# Side-chain swaps in a minibinder against an anti-sigma factor antagonist

The target was the anti-sigma factor antagonist from Bacillota.

Target sequence: MSLDIEIKFNEKENTWVISPIGEIDIYTSPKIKEILFESLEEKNSNILIDGEKLDYIDSTGLGVLISILKKVRESENHITIINLKSNIRKLFDITGLDKVFIIEE

Starting binder sequence: PPNLTPKERDQTEGKARLLLELARGGLSDAEIRRRLARFLMEKFGLDADNPEDAKDIDEAIGVYVMWVDAVKAALAAQ

Co-folded model of the target and the binder:
């Protein structure tokens, strides 16, 4: 199980753009958790997660996303997630996370 | 895109009530998981005998259990 993460700050949108590549599970979640929290420490902004290359996420990974959402909301920012594959989108739907994240496409 | 105002009050209240009920009930972990599975199957039409649905149920239960545990902790703190 592997996870790579592409990250950049979109100056025009004042938004961190995070593109996970691979799988988010108990073994890889610490990596994305660290990157997300460190990014917010650097710039307290919105987050966009591009799921185009995200192949899998489990409950541990969803828990990480929930924890960062709580942090982002402390500053009245939000998290947008785009390009989720259908099997992953279904997990957001049945957990109700589609109502607290902004899900597009 | 539908999520310019992402909160849906009715769904949030229904989920919160379920989590509170499960957190207060003195139920074993197994019973909590069975009730969550039943809720998911009924609400979303999932079939536990379908392997992909069963996997989705298991992953979703993991998230719901984390929420039940958080509610238990909040209740204990008064």
């Amino acid at each position: 199980m592997s996870l790579d993460i592409e990250i950049k700050f979109n100056e025009k949108e004042n938004t961190w753009v995070i593109s996970p590549i691979g799988e988010i599970d108990i073994y890889t979640s610490p990596k994305i958790k660290e990157i997300l929290f460190e990014s917010l420490e650097e710039k307290n902004s919105n987050i966009l997660i591009d799921g185009e290359k995200l192949d899998y996420i489990d409950s541990t990974g969803l828990g990480v996303l929930i924890s960062i959402l709580k942090k982002v909301r402390e500053s009245e920012n939000h998290i947008t997630i785009i390009n989720l594959k259908s099997n992953i989108r279904k997990l957001f739907d049945i957990t109700g996370l589609d109502k607290v994240f902004i899900i597009e496409e | 895109p539908p999520n310019l105002t992402p909160k849906e009050r009715d769904q949030t209240e229904g989920k919160a009530r379920l989590l509170l009920e499960l957190a207060r009930g003195g139920l074993s972990d197994a019973e909590i998981r069975r009730r969550l599975a039943r809720f998911l199957m009924e609400k979303f039409g999932l079939d536990a005998d379908n392997p992909e649905d069963a996997k989705d149920i298991d992953e979703a239960i993991g998230v719901y259990v984390m929420w039940v545990d958080a509610v238990k902790a909040a209740l204990a703190a008064q």

Every structure and effect reported here came from computational prediction, not from measurement.

Round 1. Swapping the binder's Asp56 to Pro, in helix 3, was predicted to be harmless. Aspartate had formed a salt bridge with the target's Lys90, whereas proline only rested against it, which suggested that this charge pair was dispensable. With nothing gained, the starting design remained the running best.

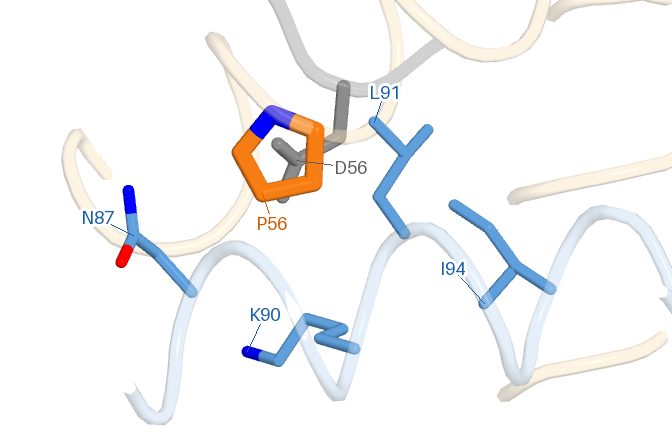
Asp56 to Pro near the target's Lys90 and Leu91, with the old side chain in gray, the new one in orange and target residues in blue. Dashes in these pictures mark polar contacts in a single prediction; a bond that most other predictions lack is treated as absent in the text.

Round 2. Tyr64 to His, also in binder helix 3, was predicted to destabilize the complex severely and was dropped. Tyrosine had hydrogen-bonded to the backbone of the target's Ile94 and lain against its Thr95. The shorter histidine may have fallen short of that backbone, but the variant could not be placed reliably on the target.

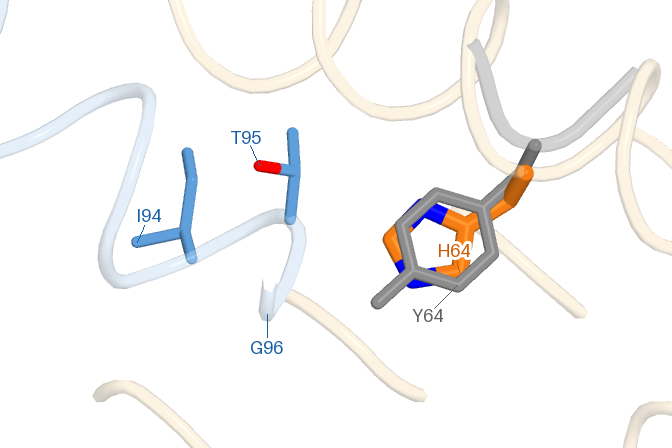
Tyr64 to His, with the target's Ile94, Thr95 and Gly96.

Round 3. Little change in stability was predicted for Gly62 to Thr in binder helix 3. Threonine settled against the target's Ser59, which glycine had only grazed. Contacts were gained elsewhere with the target's Tyr56 and Ser59 and lost with its Ile66, Ile94 and Lys99, perhaps cancelling out. Glycine stayed.

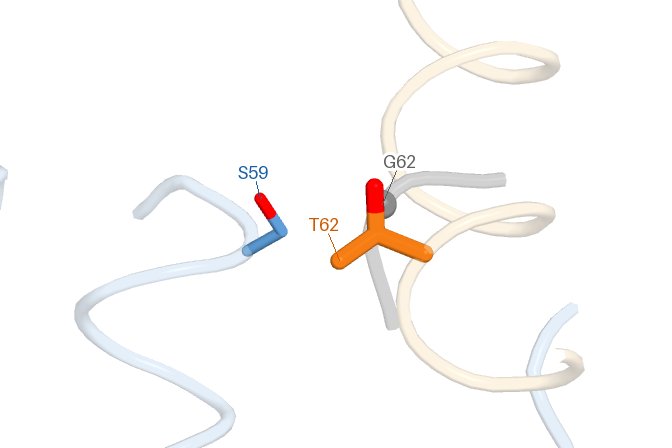
Gly62 to Thr beside the target's Ser59.

Round 4. Changing the binder's Tyr64 to Asp was predicted to be very harmful, and tyrosine was retained. No trustworthy arrangement of the complex emerged. A short, charged side chain would plausibly reproduce neither tyrosine's packing against the target's Thr95 nor its hydrogen bond to the target backbone.

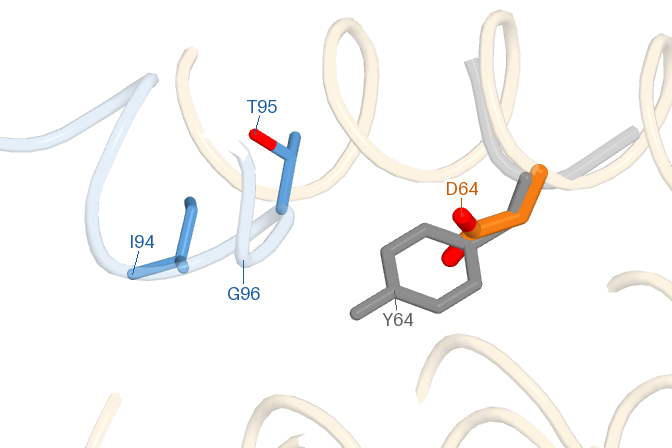
Tyr64 to Asp, superimposed on the earlier design's pose, with the target's Ile94, Thr95 and Gly96.

Round 5. Glu59 to Tyr, in binder helix 3, was predicted to destabilize the complex greatly and was set aside. Glutamate had hydrogen-bonded to the target's Tyr56 and Ser59 backbone while touching its Asp58 and Leu91. The ring may have been too bulky, though the variant's placement was too uncertain to tell.

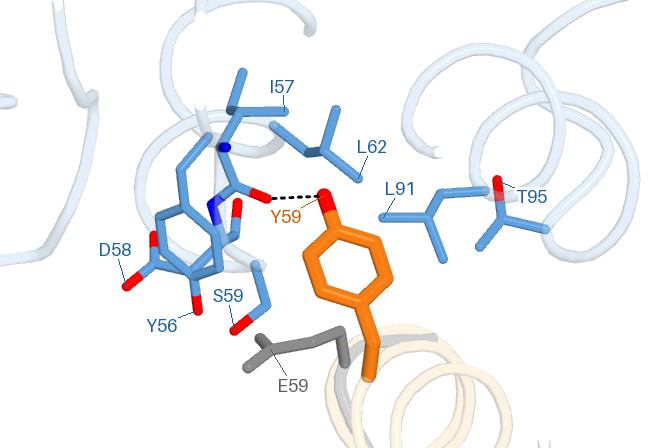
Glu59 to Tyr among the target's Tyr56, Asp58, Ser59 and Leu91.

Round 6. Trp67 to Tyr, in binder helix 3, was predicted to stabilize the complex greatly and became the running best. Tryptophan had lain across the target's Ile66, Thr95 and Leu97; tyrosine instead hydrogen-bonded to the backbone of that Thr95. Two contacts elsewhere also disappeared, so a smaller ring with a well-placed hydroxyl apparently mattered more than broad coverage.

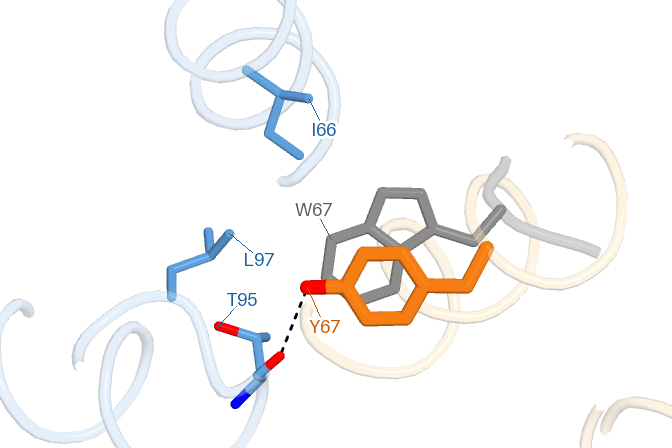
Trp67 to Tyr, with the target's Ile66, Thr95 and Leu97.

Round 7. Trimming Leu40 to Ala in binder helix 2 was predicted to be very harmful, so leucine stayed. In the running best it only brushed the target's Ile94, and alanine made no consistent contact. So small a loss did not explain the result. Leucine may instead have supported the binder's own fold.

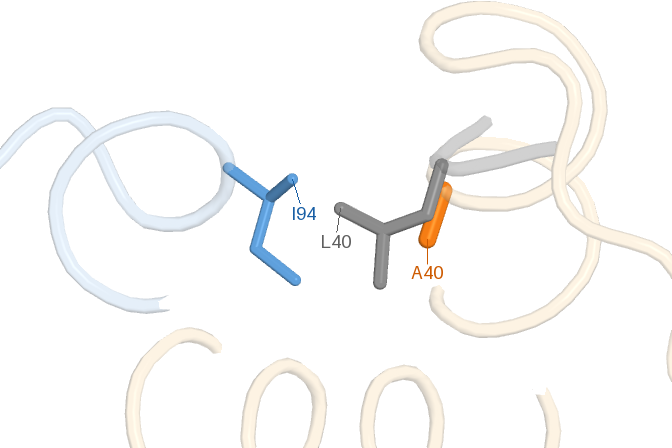
Leu40 to Ala near the target's Ile94.

Round 8. The binder swap Glu59 to Ile was predicted to be helpful, and it joined Tyr67 in the running best. Isoleucine gave up glutamate's hydrogen bonds but fitted against the target's Tyr56, Asp58, Ser59 and Leu91. Removing a negative charge beside the target's Asp58 may have helped, as may offering its Leu91 a nonpolar partner. Hydrogen bonds do not always repay the cost of taking a charged group out of water.

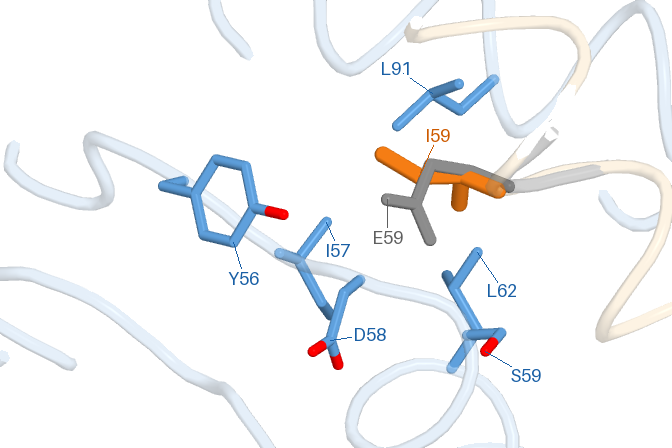
Glu59 to Ile, with the target's Tyr56, Asp58, Ser59 and Leu91.

Round 9. Shortening the binder's Ile59 to Val was predicted to be harmless, with no gain to displace isoleucine. Valine no longer reached the target's Tyr56 but still met its Asp58, Ser59 and Leu91. Those shared contacts seemed sufficient for a compact, branched side chain.

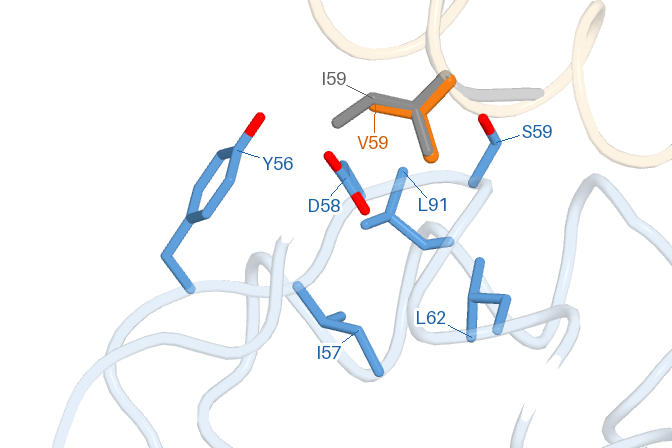
Ile59 to Val beside the target's Tyr56, Asp58, Ser59 and Leu91.

Round 10. Asp56 to His in the binder was predicted to leave stability about the same and was not kept. Histidine lost the salt bridge but stayed against the target's Lys90 and Leu91, adding packing and a backbone hydrogen bond at its Asn87. As in round 1, the negative charge appeared optional.

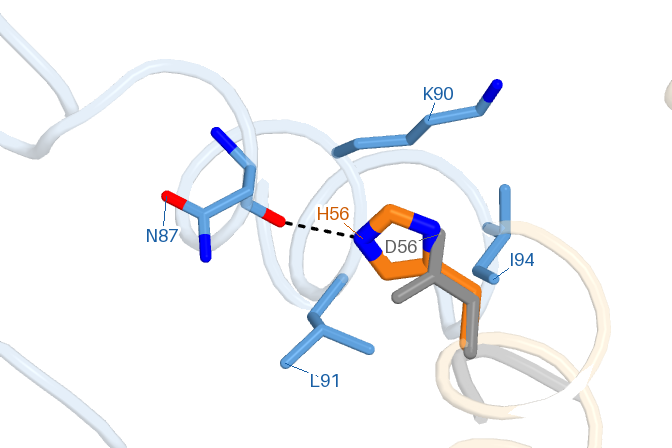
Asp56 to His, with the target's Asn87, Lys90 and Leu91.

Round 11. Changing the binder's Tyr64 to Gln was predicted to destabilize the complex, and the running best stood. Tyrosine had pressed against the target's Ile94 and Thr95 and hydrogen-bonded to the former's backbone. Glutamine only skimmed both residues, and the loss of that anchoring probably accounted for the cost.

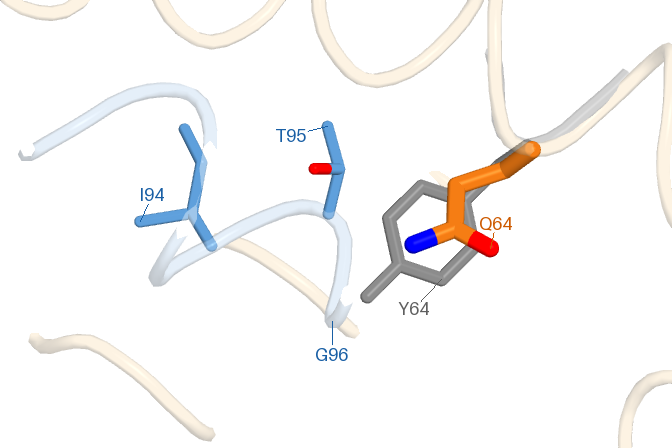
Tyr64 to Gln near the target's Ile94, Thr95 and Gly96.

Round 12. Lys15 to Arg, in binder helix 1, was predicted to stabilize the complex and was carried forward. Lysine had lightly touched the target's Thr95 and Gly96, and arginine extended that light contact to its Ile94. Meanwhile, the binder's Phe44 and Leu46 gained packing against the target's Asp93 and Ile94, respectively. Since arginine kept the same charge and added little contact itself, the benefit may have been indirect.

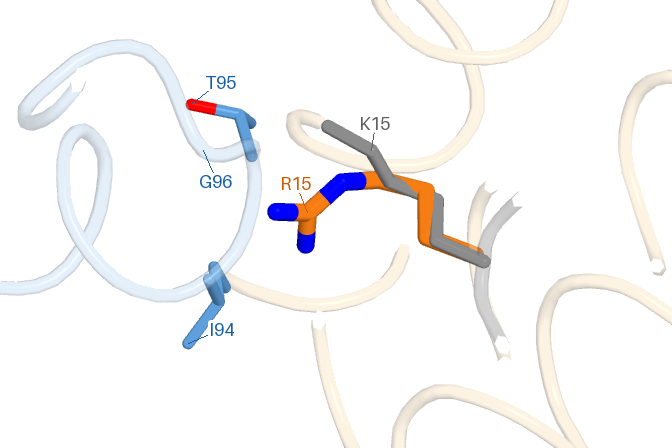
Lys15 to Arg, with the target's Ile94, Thr95 and Gly96.

Round 13. Enlarging Ala60 to Leu in binder helix 3 was predicted to be very harmful, and alanine was retained. Alanine had sat against the target's Ile94, and leucine reached its Leu91 too. Despite gains elsewhere, packing was lost between binder Asp56 and target Lys90, and between binder Ile59 and target Ser59. The extra bulk probably wedged this stretch of helix away.

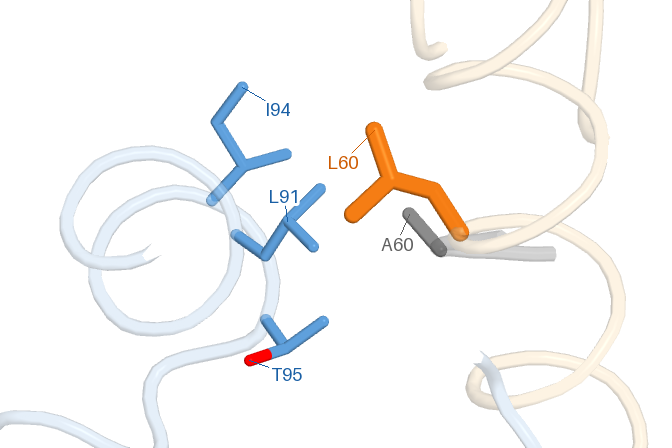
Ala60 to Leu among the target's Leu91, Ile94 and Thr95.

Round 14. Tyr64 to Gln, now in the binder carrying Arg15, was predicted to be harmless, though it was not adopted. Glutamine again lost tyrosine's hydrogen bond to the backbone of the target's Ile94, but this time the binder's Arg15 supplied one. The binder's Leu4 and Glu8 also engaged the target's Lys99. These contacts may have compensated, and the contrast with round 11 showed that a swap's predicted effect can depend on the rest of the sequence.

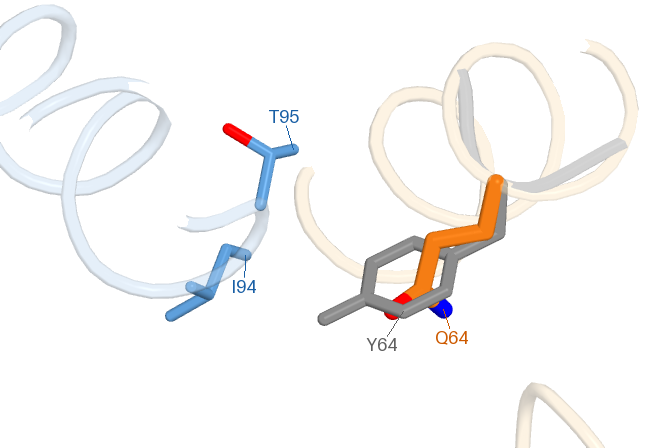
Tyr64 to Gln beside the target's Ile94 and Thr95.

Round 15. Severe destabilization was predicted for the binder swap Ala60 to Phe, which was discarded. Alanine had fitted against the target's Ile94, whereas the variant gave no dependable model of the complex. Together with round 13, this suggested room for only a small side chain.

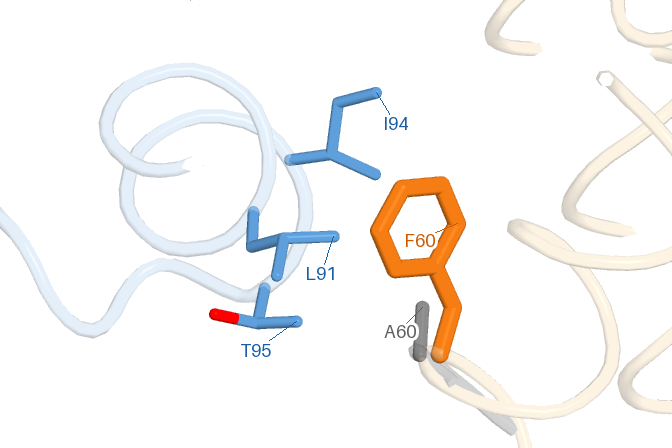
Ala60 to Phe, with the target's Leu91, Ile94 and Thr95.

Round 16. Phe44 to Ala, in binder helix 2, was predicted to be harmful and was left out. The ring had covered the target's Asp93 and Ile94. Alanine reached only the latter, and the binder's Leu46 lost its own contact there, so the large side chain seemed both to meet the target and to position a neighbour.

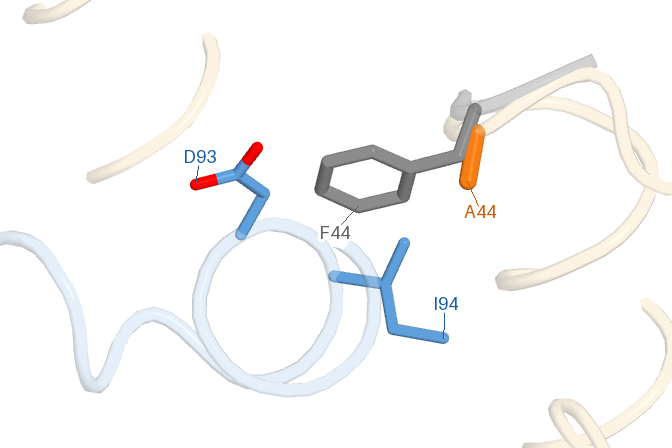
Phe44 to Ala near the target's Asp93 and Ile94.

Round 17. Leu4 to Phe, in a loop near the binder's N terminus, was predicted to be neutral. Phenylalanine leaned on the target's Lys99, which leucine had scarcely reached, and the binder's Glu8 formed a salt bridge to the same lysine. Contacts with such a flexible side chain may have been worth little. Leucine stayed.

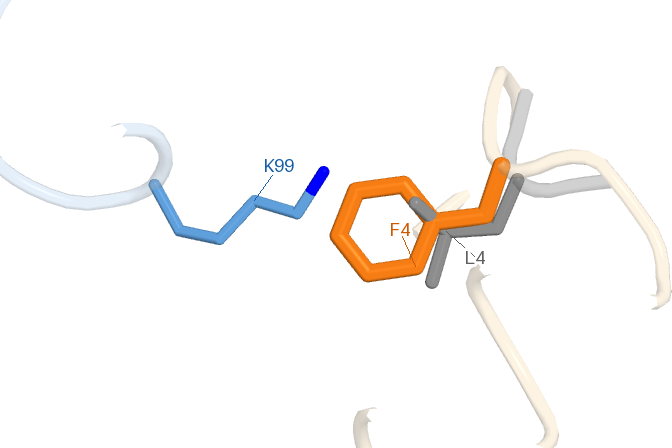
Leu4 to Phe beside the target's Lys99.

Round 18. Reversing a binder charge with Asp56 to Lys was predicted to be harmless, leaving the running best unchanged. Lysine lay along the target's Asn87, Lys90 and Leu91. Salt bridges from binder positions 53 and 56 to target Lys90 vanished, while binder Glu8 paired with target Lys99. Charge at binder position 56 again seemed unimportant.

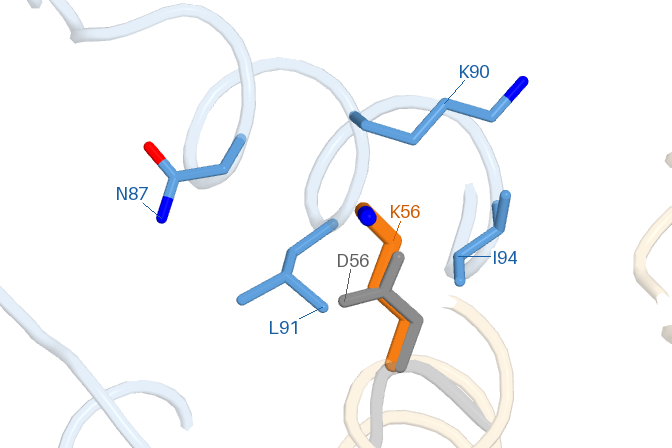
Asp56 to Lys, with the target's Asn87, Lys90 and Leu91.

Round 19. The binder swap Ile59 to Tyr was predicted to destabilize the complex greatly and was rejected. Tyrosine hydrogen-bonded to the backbone of the target's Ile57 and Asp58, and exchanged isoleucine's contact with target Ser59 for one with target Leu62. However, the binder's Val63 and Met66 lost their packing against the target's Leu62 and Gly63. The ring probably crowded its neighbours, which would also fit round 5.

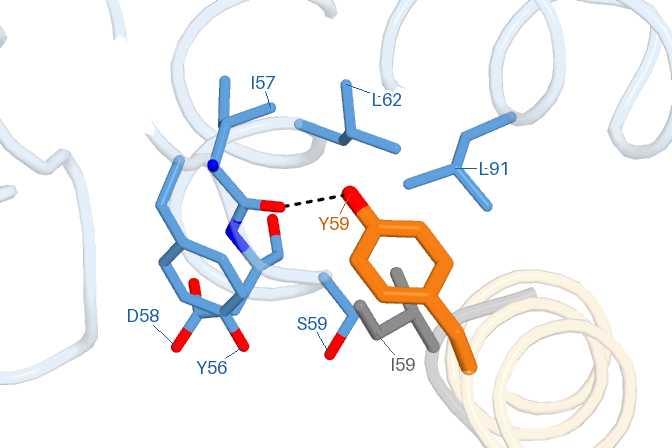
Ile59 to Tyr among the target's Ile57, Asp58, Leu62 and Leu91.

The best design overall carried Lys15 to Arg, Glu59 to Ile and Trp67 to Tyr, and was predicted to form a far more stable complex than the starting design.

Final binder sequence: PPNLTPKERDQTEGRARLLLELARGGLSDAEIRRRLARFLMEKFGLDADNPEDAKDIDIAIGVYVMYVDAVKAALAAQ

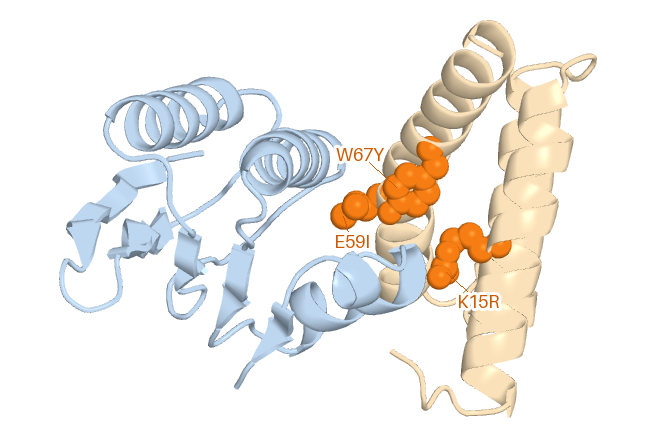
The whole final complex, with the target in pale blue, the binder in pale orange and the side chains that differ from the start as orange spheres.

The predictions favored a binder that laid helix 3 across the target around its Ser59, Leu91, Ile94 and Thr95. On that helix they preferred a compact nonpolar residue at position 59, either Ile or Val, a small one at 60, and tyrosines at 64 and 67 that hydrogen-bonded to the target backbone. The binder's Val63 and Met66 added packing but were never varied. On the binder's other helices, the predictions favored Arg over Lys at 15, and the large nonpolar Leu40 and Phe44 over alanine.

Binder position 56 tolerated varied chemistry, and extra contacts from positions 4 and 62 brought no predicted gain. The predictions argued against tyrosine at binder position 59, bulk at 60, and His or Asp at 64, where Gln was tolerated only alongside Arg15. In particular, they disfavored larger side chains at 59 and 60, whose new contacts appeared to come at their neighbours' expense.